Client: The target is a cupin type-1 domain-containing protein from Verticillium: MEPAPTPPPSADAQHYPKHFPNMLKSYRPSDHDAFRRVLWTGLHSQLTTITVPEGGNMVEDIQSADQTITITTGSALAQVGSRNSPRQQALRAGDMLTVPAGAPCELVNTGPMPLGVLLVTSW

The starting binder is an antibody Fv, numbered sequentially along each chain: VH: QVQLVQSGAEVKKPGASVKVSCKASGYTFTKYYIEWVRQAPRQGLEWMGEITPLDGSTRLNQKFKDRVTMTRDTSTSTVYMELSSLRSEDTAVYYCARSSLILRLAYWGQGTLVTVSS VL: DIVMTQTPLSLSVTPGQPASISCRSSQSLVNKGGFKSLYWYLHKPGQPPQLLIYEASKRFSGVPDRFSGSGSGTDFTLKISRVEAEDVGVYYCMQGWEDPDTFGGGTKVEIK

Predicted structure:
């Protein structure tokens, strides 16, 4: 599943607030393929869930927008930056990682169950 | 499902060139690297190089630098490896494989036998 | 070039028994952040190689838990806790630390 491009402003007539109660505890990804689902799109940001199956990964294209990655379930090994960068980080549920615009990023699911990710893209 | 399908076996004479294709499917072609690895009969695995499909740039094993060219066609999601000035020592199975930053050589093509004989 | 030395060159193992394969590199494969650029592959007869272990110790998708990797610096080990018939093939370690990527010479595992 390809990551969504930077979205244009919504064709929706209004950008209503949307409440997602207790996502850090309630989001339980399935054990299917990595799945990208947009939950909300505002004028300057987008909230997406990503599900990474056991043994799988997510690779984000180099973006013109900043990204905030939050782990809801499971554990991951992350790399931000070029292949020669020593910037790896182990992540667990509750951890957040910021990825500045222009940086490549990969997360690999290192746990035995599906990895749950909340992604905010900001432009 | 990630799949790499390579072109068929080739028989070549010394001095000729061979071009092996590797067609990718089941993922975003430009998000991952493609690397080439070969195995001569009764030999181990030998890394030949890597192409970045997004911009076409390559990292090549110096052993092959003057004889190997790697290219890609993003419209068909296909990478190519061309080896020139073939010698009998180049007889091998040639594999393409997909890599990410962390997961190197994670998905492999089926291999292409290239036989160089007089 | 980083030289990767595997031992033993071959193993003949009774089904159900453990196996251990050593891989030594001519220089450290560990960066400042602790990332270990060491991989293990299995090349079964009639199939392309398959990734077993990345970052020295982490199992790739679908790899049974009887496979485990360990080590750091220049010394790395792949262990199979109970060898099964489907584990027959040649095992290779690979370093991804610097170009050119290099493989060990391989360890052939057979059933006795």
């Amino acid at each position: 599943m390809e990551p969504a491009p930077t979205p244009p402003p919504s064709a929706d007539a209004q950008h209503y607030p949307k409440h997602f109660p207790n996502m850090l505890k309630s989001y339980r990804p399935s054990d299917h393929d990595a799945f990208r689902r947009v939950l909300w799109t505002g004028l300057h940001s987008q909230l997406t869930t990503i599900t990474v199956p056991e043994g799988g990964n997510m690779v984000e294209d180099i973006q013109s927008a900043d990204q905030t990655i939050t782990i809801t379930t499971g554990s991951a090994l992350a790399q931000v930056g070029s292949r020669n960068s020593p910037r790896q980080q182990a992540l667990r549920a509750g951890d957040m990682l910021t990825v500045p615009a222009g940086a490549p990023c990969e997360l690999v699911n290192t746990g035995p169950m599906p990895l749950g990710v909340l992604l905010v893209t900001s432009w | 499902q990630v799949q790499l399908v390579q072109s068929g076996a080739e028989v070549k004479k010394p001095g000729a060139s061979v071009k092996v294709s590797c067609k990718a499917s089941g993922y975003t072609f430009t998000k991952y690297y493609i690397e080439w690895v070969r195995q001569a009969p009764r030999q181990g695995l030998e890394w030949m190089g890597e192409i970045t499909p997004l911009d076409g740039s390559t990292r090549l094993n110096q052993k092959f630098k003057d004889r190997v060219t790697m290219t890609r066609d993003t419209s068909t999601s296909t990478v190519y490896m061309e080896l020139s000035s073939l010698r009998s020592e180049d007889t091998a199975v040639y594999y393409c494989a997909r890599s990410s930053l962390i997961l190197r050589l994670a998905y492999w093509g089926q291999g292409t036998l290239v036989t160089v004989s007089s | 070039d980083i030289v990767m030395t595997q031992t033993p060159l071959s193993l003949s193992v009774t089904p159900g028994q453990p196996a251990s394969i050593s891989c030594r590199s001519s220089q450290s494969l560990v960066n400042k952040g602790g990332f270990k650029s060491l991989y293990w592959y299995l090349h079964k007869p009639g199939q392309p190689p398959q990734l077993l272990i990345y970052e020295a110790s982490k199992r790739f998708s679908g790899v049974p838990d009887r496979f485990s990797g360990s080590g750091s610096g220049t010394d790395f080990t792949l262990k199979i806790s109970r060898v099964e018939a489907e584990d027959v093939g040649v095992y290779y370690c690979m370093q991804g630390w610097e170009d050119p990527d290099t493989f060990g010479g391989g360890t052939k595992v057979e059933i006795k």

What does the site look like?

Consultant: It is mostly strands, with loops alongside. The target offers nonpolar Val59, Leu77 and Val108, acidic Asp61 and Glu106, and basic Arg83 and Arg87. Heavy CDR-H3 lies against the strands, and light CDR-L1 reaches target Gln88. All structures and outcomes here are computed, and none is confirmed by experiment.

Client: What does heavy Y32G do?

Consultant: The modelled interface deteriorates sharply. Heavy Tyr32, in CDR-H1, rests against target Val59. Glycine removes the ring and loosens the backbone, either of which could matter, but this candidate has no reliable pose to inspect.

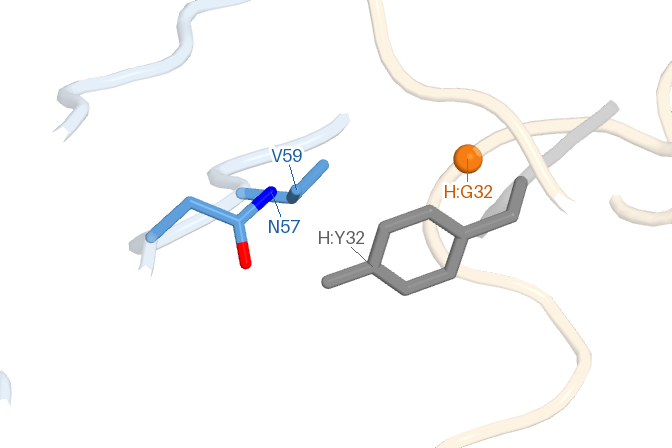
Heavy Y32G near target Asn57 and Val59, with the old side chain in gray, the new in orange and target residues in blue. Throughout, dashed lines are the polar contacts of just the one model drawn; some don't hold up in repeat predictions, and the text doesn't count them.

Client: And heavy R59Y?

Consultant: It comes out behind the start in the prediction. Heavy Arg59, in CDR-H2, sits near target Arg83, so removing a positive charge might seem helpful. The contacts don't explain the setback, and the tyrosine variant cannot be placed with confidence.

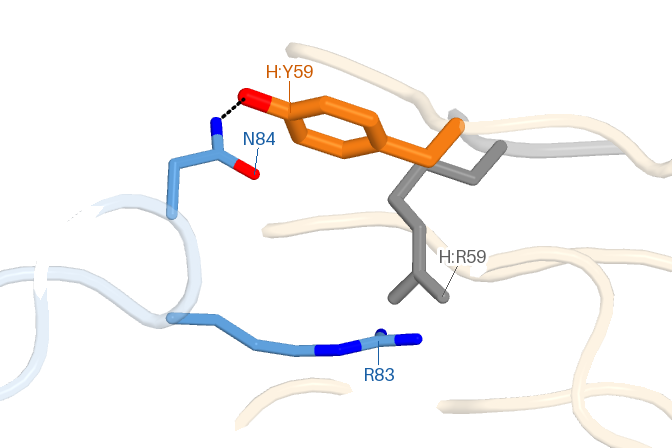
Heavy R59Y beside target Arg83 and Asn84.

Client: What about heavy Y32N?

Consultant: Predicted affinity is lower, though the drop is smaller than with glycine. The pose is again uncertain. Asparagine can form hydrogen bonds but has no broad ring, so both substitutions suggest that covering target Val59 matters.

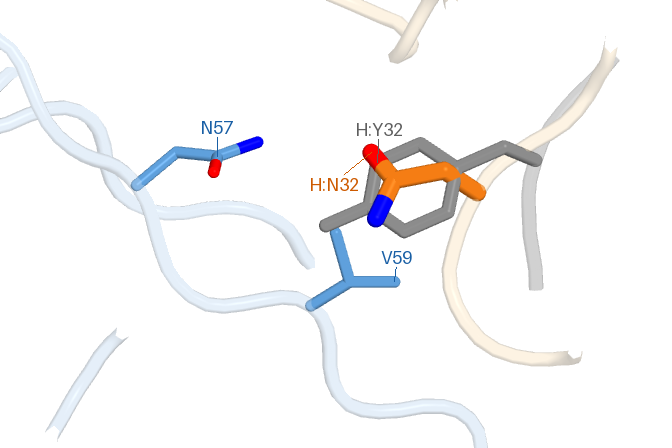
Heavy Y32N with target Asn57 and Val59.

Client: How does heavy I102Y fare?

Consultant: It is predicted to be severely damaging. Heavy Ile102, in CDR-H3, nestles among target Leu77, Gln79, Glu106 and Val108, and its backbone hydrogen-bonds to that glutamate. Tyrosine may be too bulky for this spot, although no dependable pose is available to show a clash.

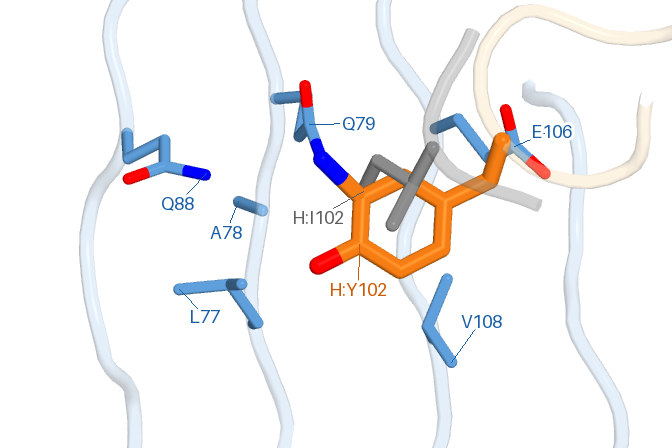
Heavy I102Y among target Leu77, Gln79, Glu106 and Val108.

Client: And next door, heavy L103V?

Consultant: That candidate falls far behind in the prediction. Heavy Leu103 lies against target Asn57 and Val108. Valine is also hydrophobic, but shorter and branched nearer the backbone, so it probably cannot fill the same space. Its own contacts remain unresolved.

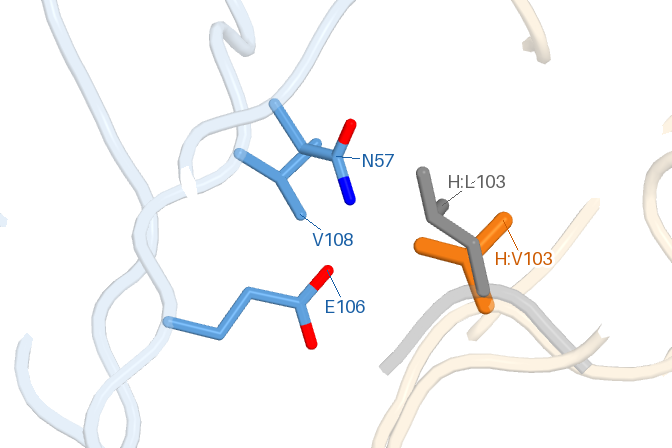
Heavy L103V laid onto the earlier design's pose, with target Asn57, Glu106 and Val108.

Client: What happens with light G33D?

Consultant: The modelled interface improves greatly, and this becomes the working design. Light Gly33, in CDR-L1, has no consistent contact. Aspartate forms a salt bridge with target Arg87, leans against target Gln88 and hydrogen-bonds to its backbone. Light Lys32 also ends up near that arginine, but the new interactions apparently outweigh any repulsion.

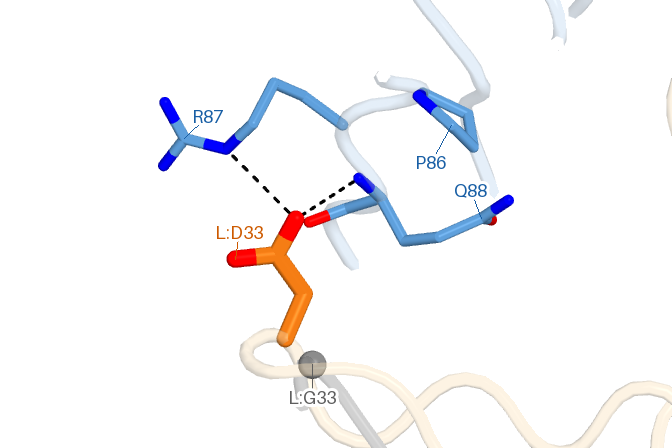
Light G33D beside target Pro86, Arg87 and Gln88.

Client: How about heavy L54K/light K58Y together?

Consultant: Predicted affinity is higher, and both are carried forward. In CDR-H2, heavy Leu54 has no regular partner, whereas lysine pairs its positive charge with target Asp61. In CDR-L2, light Tyr58 touches target Leu77 and Thr110 as the lysine does, but offers a broader, uncharged surface. Light Phe35 also gains contact with target Gln89 and Ala90. Because the substitutions arrive together, neither can take the credit alone.

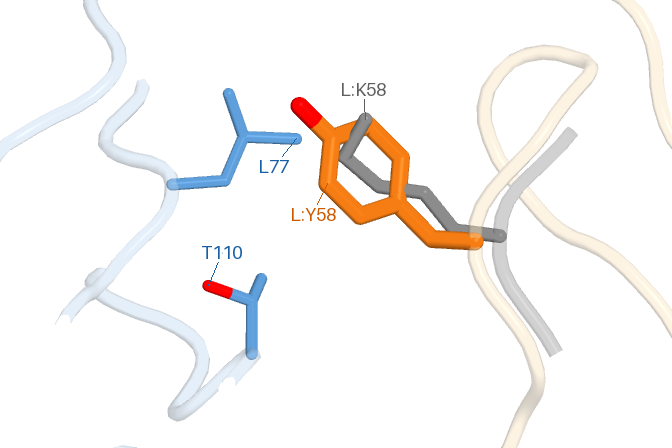
Light K58Y with target Leu77 and Thr110.

Client: What does heavy R104L change?

Consultant: It is predicted to be advantageous and joins the working design. Heavy Arg104, in CDR-H3, holds a positive charge near target Arg83, while leucine makes no lasting target contact. That target arginine leaves heavy Tyr33 and its salt bridge with heavy Glu50, pairing with light Asp101 instead. Relief of repulsion is a plausible cause, perhaps helped by the new pairing.

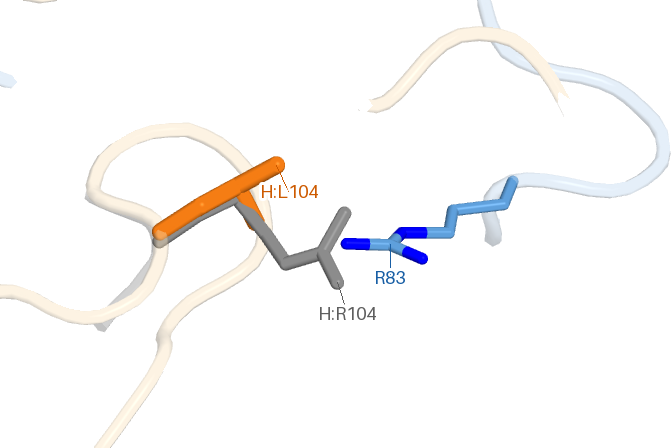
Heavy R104L near target Arg83.

Client: And heavy L103I?

Consultant: The modelled interface deteriorates. Isoleucine keeps leucine's contact with target Val108 but loses target Asn57. Farther away, light Asp33 loses its hydrogen bond to target Gln88, and light Ser61 parts from target Gly55. Leucine and isoleucine are the same size, so the position of the branch seems to matter.

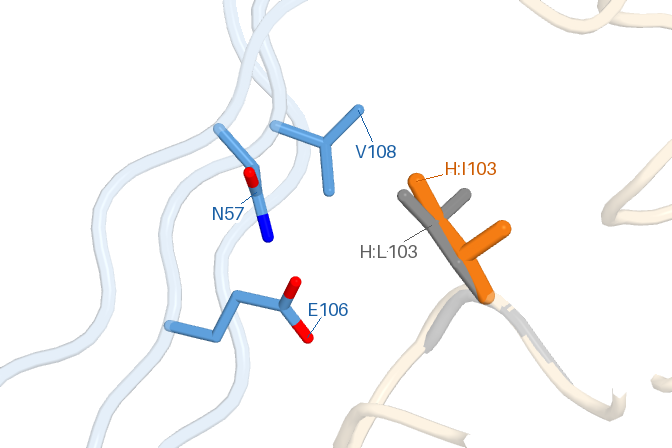
Heavy L103I with target Asn57, Glu106 and Val108.

Client: Where does heavy L104P/light Y58F land?

Consultant: Behind the working design in the prediction. Light Phe58 retains the contacts with target Leu77 and Thr110, and heavy Pro104, like leucine, has no steady partner. Target Arg83 regains heavy Tyr33 and Glu50, but heavy Leu101 loses its packing against target Pro104, Cys105 and Glu106. Proline may distort CDR-H3, though its effect cannot be separated from losing the tyrosine hydroxyl.

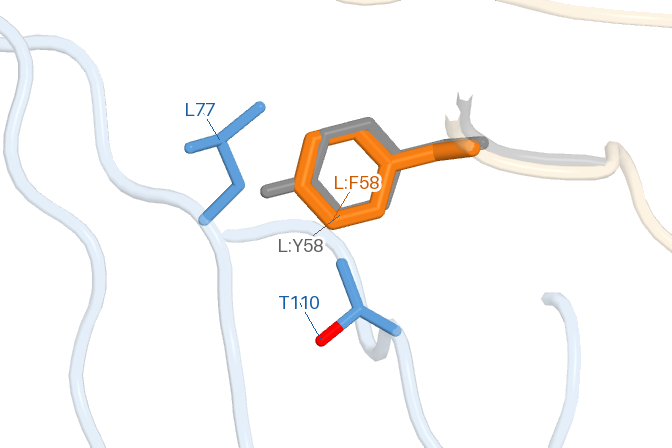
Light Y58F beside target Leu77 and Thr110.

Client: What about heavy L104S/light K36N?

Consultant: The pair is predicted to be tolerated, with essentially no change, so the working design stays. Neither position engages the target consistently, before or after. Target Arg83 trades its salt bridge with light Asp101 for one with heavy Glu50, and light Asp33 adds packing against target Arg87. This fits the idea that removing arginine at heavy position 104 matters more than having leucine, although the second substitution clouds the comparison.

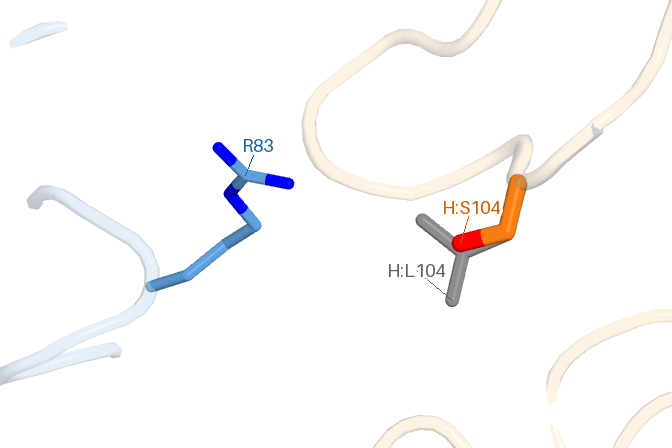
Heavy L104S near target Arg83.

Client: How does light F35Y compare?

Consultant: It comes out about level in the prediction and is not kept. Light Phe35, in CDR-L1, lies across target Leu77, Gln88, Gln89 and Ala90, whereas tyrosine meets target Pro86 and Gln88. Light Asn31 and Asp33 both lose their hydrogen bonds to target Gln88. The contacts don't explain why these losses carry no clear cost.

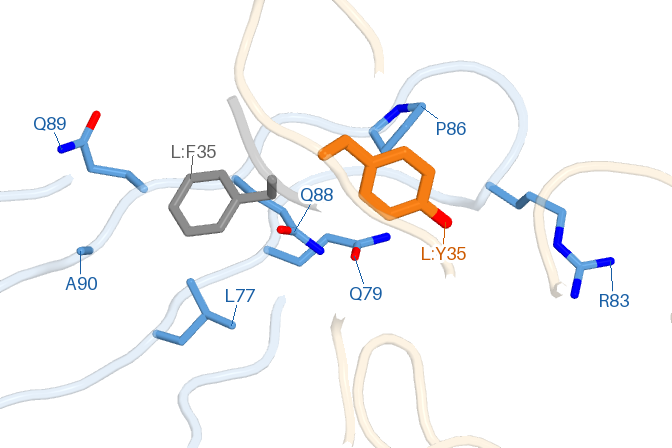
Light F35Y among target Leu77, Pro86, Gln88, Gln89 and Ala90.

Client: And heavy L103G?

Consultant: Predicted affinity is much lower. Glycine gives up leucine's packing against target Asn57 and Val108 and only grazes target Arg83. Neighbouring heavy Ile102 also loses target Leu77 and Ala78. New contacts, including a hydrogen bond from the heavy Leu101 backbone to target Gln79, evidently do not compensate. Heavy Leu103 probably helps seat the loop as well as covering the target.

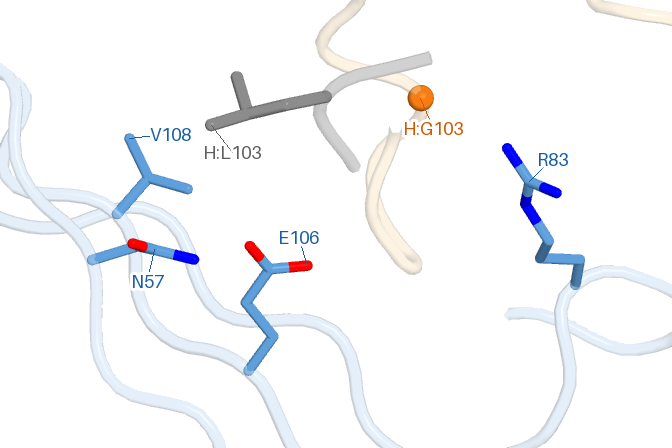
Heavy L103G with target Asn57, Arg83, Glu106 and Val108.

Client: What does heavy S99G/S100N do?

Consultant: It is predicted to be damaging and is set aside. Heavy position 99 has no stable target contact with either residue. Heavy Ser100 hydrogen-bonds to target Glu106, while asparagine rests against target Val59 and Glu106 without that bond. The lost bond, a more flexible CDR-H3, or both could be responsible.

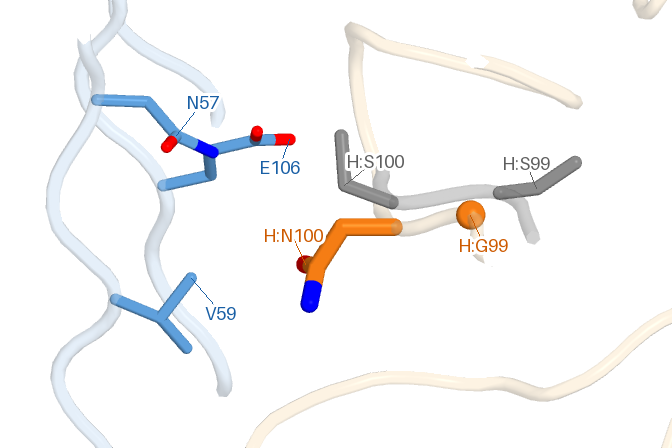
Heavy S99G/S100N near target Asn57, Val59 and Glu106.

Client: Which candidate is best overall?

Consultant: The one carrying heavy L54K/R104L and light G33D/K58Y. It comes out far ahead of the start in the prediction, with a confidently modelled interface.

Its sequence is: VH: QVQLVQSGAEVKKPGASVKVSCKASGYTFTKYYIEWVRQAPRQGLEWMGEITPKDGSTRLNQKFKDRVTMTRDTSTSTVYMELSSLRSEDTAVYYCARSSLILLLAYWGQGTLVTVSS VL: DIVMTQTPLSLSVTPGQPASISCRSSQSLVNKDGFKSLYWYLHKPGQPPQLLIYEASYRFSGVPDRFSGSGSGTDFTLKISRVEAEDVGVYYCMQGWEDPDTFGGGTKVEIK

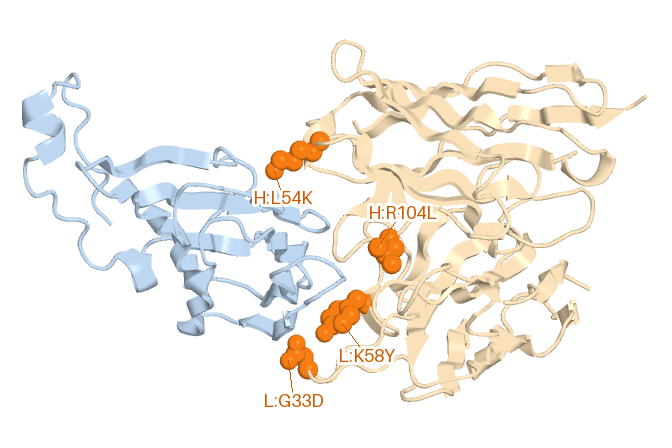
The whole final complex, with the target in pale blue, the binder in pale orange and side chains that differ from the start as orange spheres.

Client: So what does this target want from a binder?

Consultant: The predictions favor a closely fitted hydrophobic centre: heavy Leu101 and Ile102 on the strands around target Gln79 and Glu106, and heavy Leu103 spanning target Asn57 and Val108. Heavy Ser100 adds a small hydrogen-bond donor for that glutamate. Around them, the preferred design has aromatic rings, with heavy Tyr32 on target Val59 and light Phe35 and Tyr58 by target Leu77.

At the edges, they favor complementary charge, most clearly an aspartate at light position 33 facing target Arg87. An uncharged residue such as leucine at heavy position 104 suits target Arg83. Heavy Lys54 complements target Asp61, though its support comes only jointly with light Tyr58.

They argue against removing the ring at heavy position 32, putting tyrosine at heavy 59 or 102, and shortening or rebranching heavy Leu103. Paired substitutions also suggest caution with glycine or proline elsewhere in CDR-H3.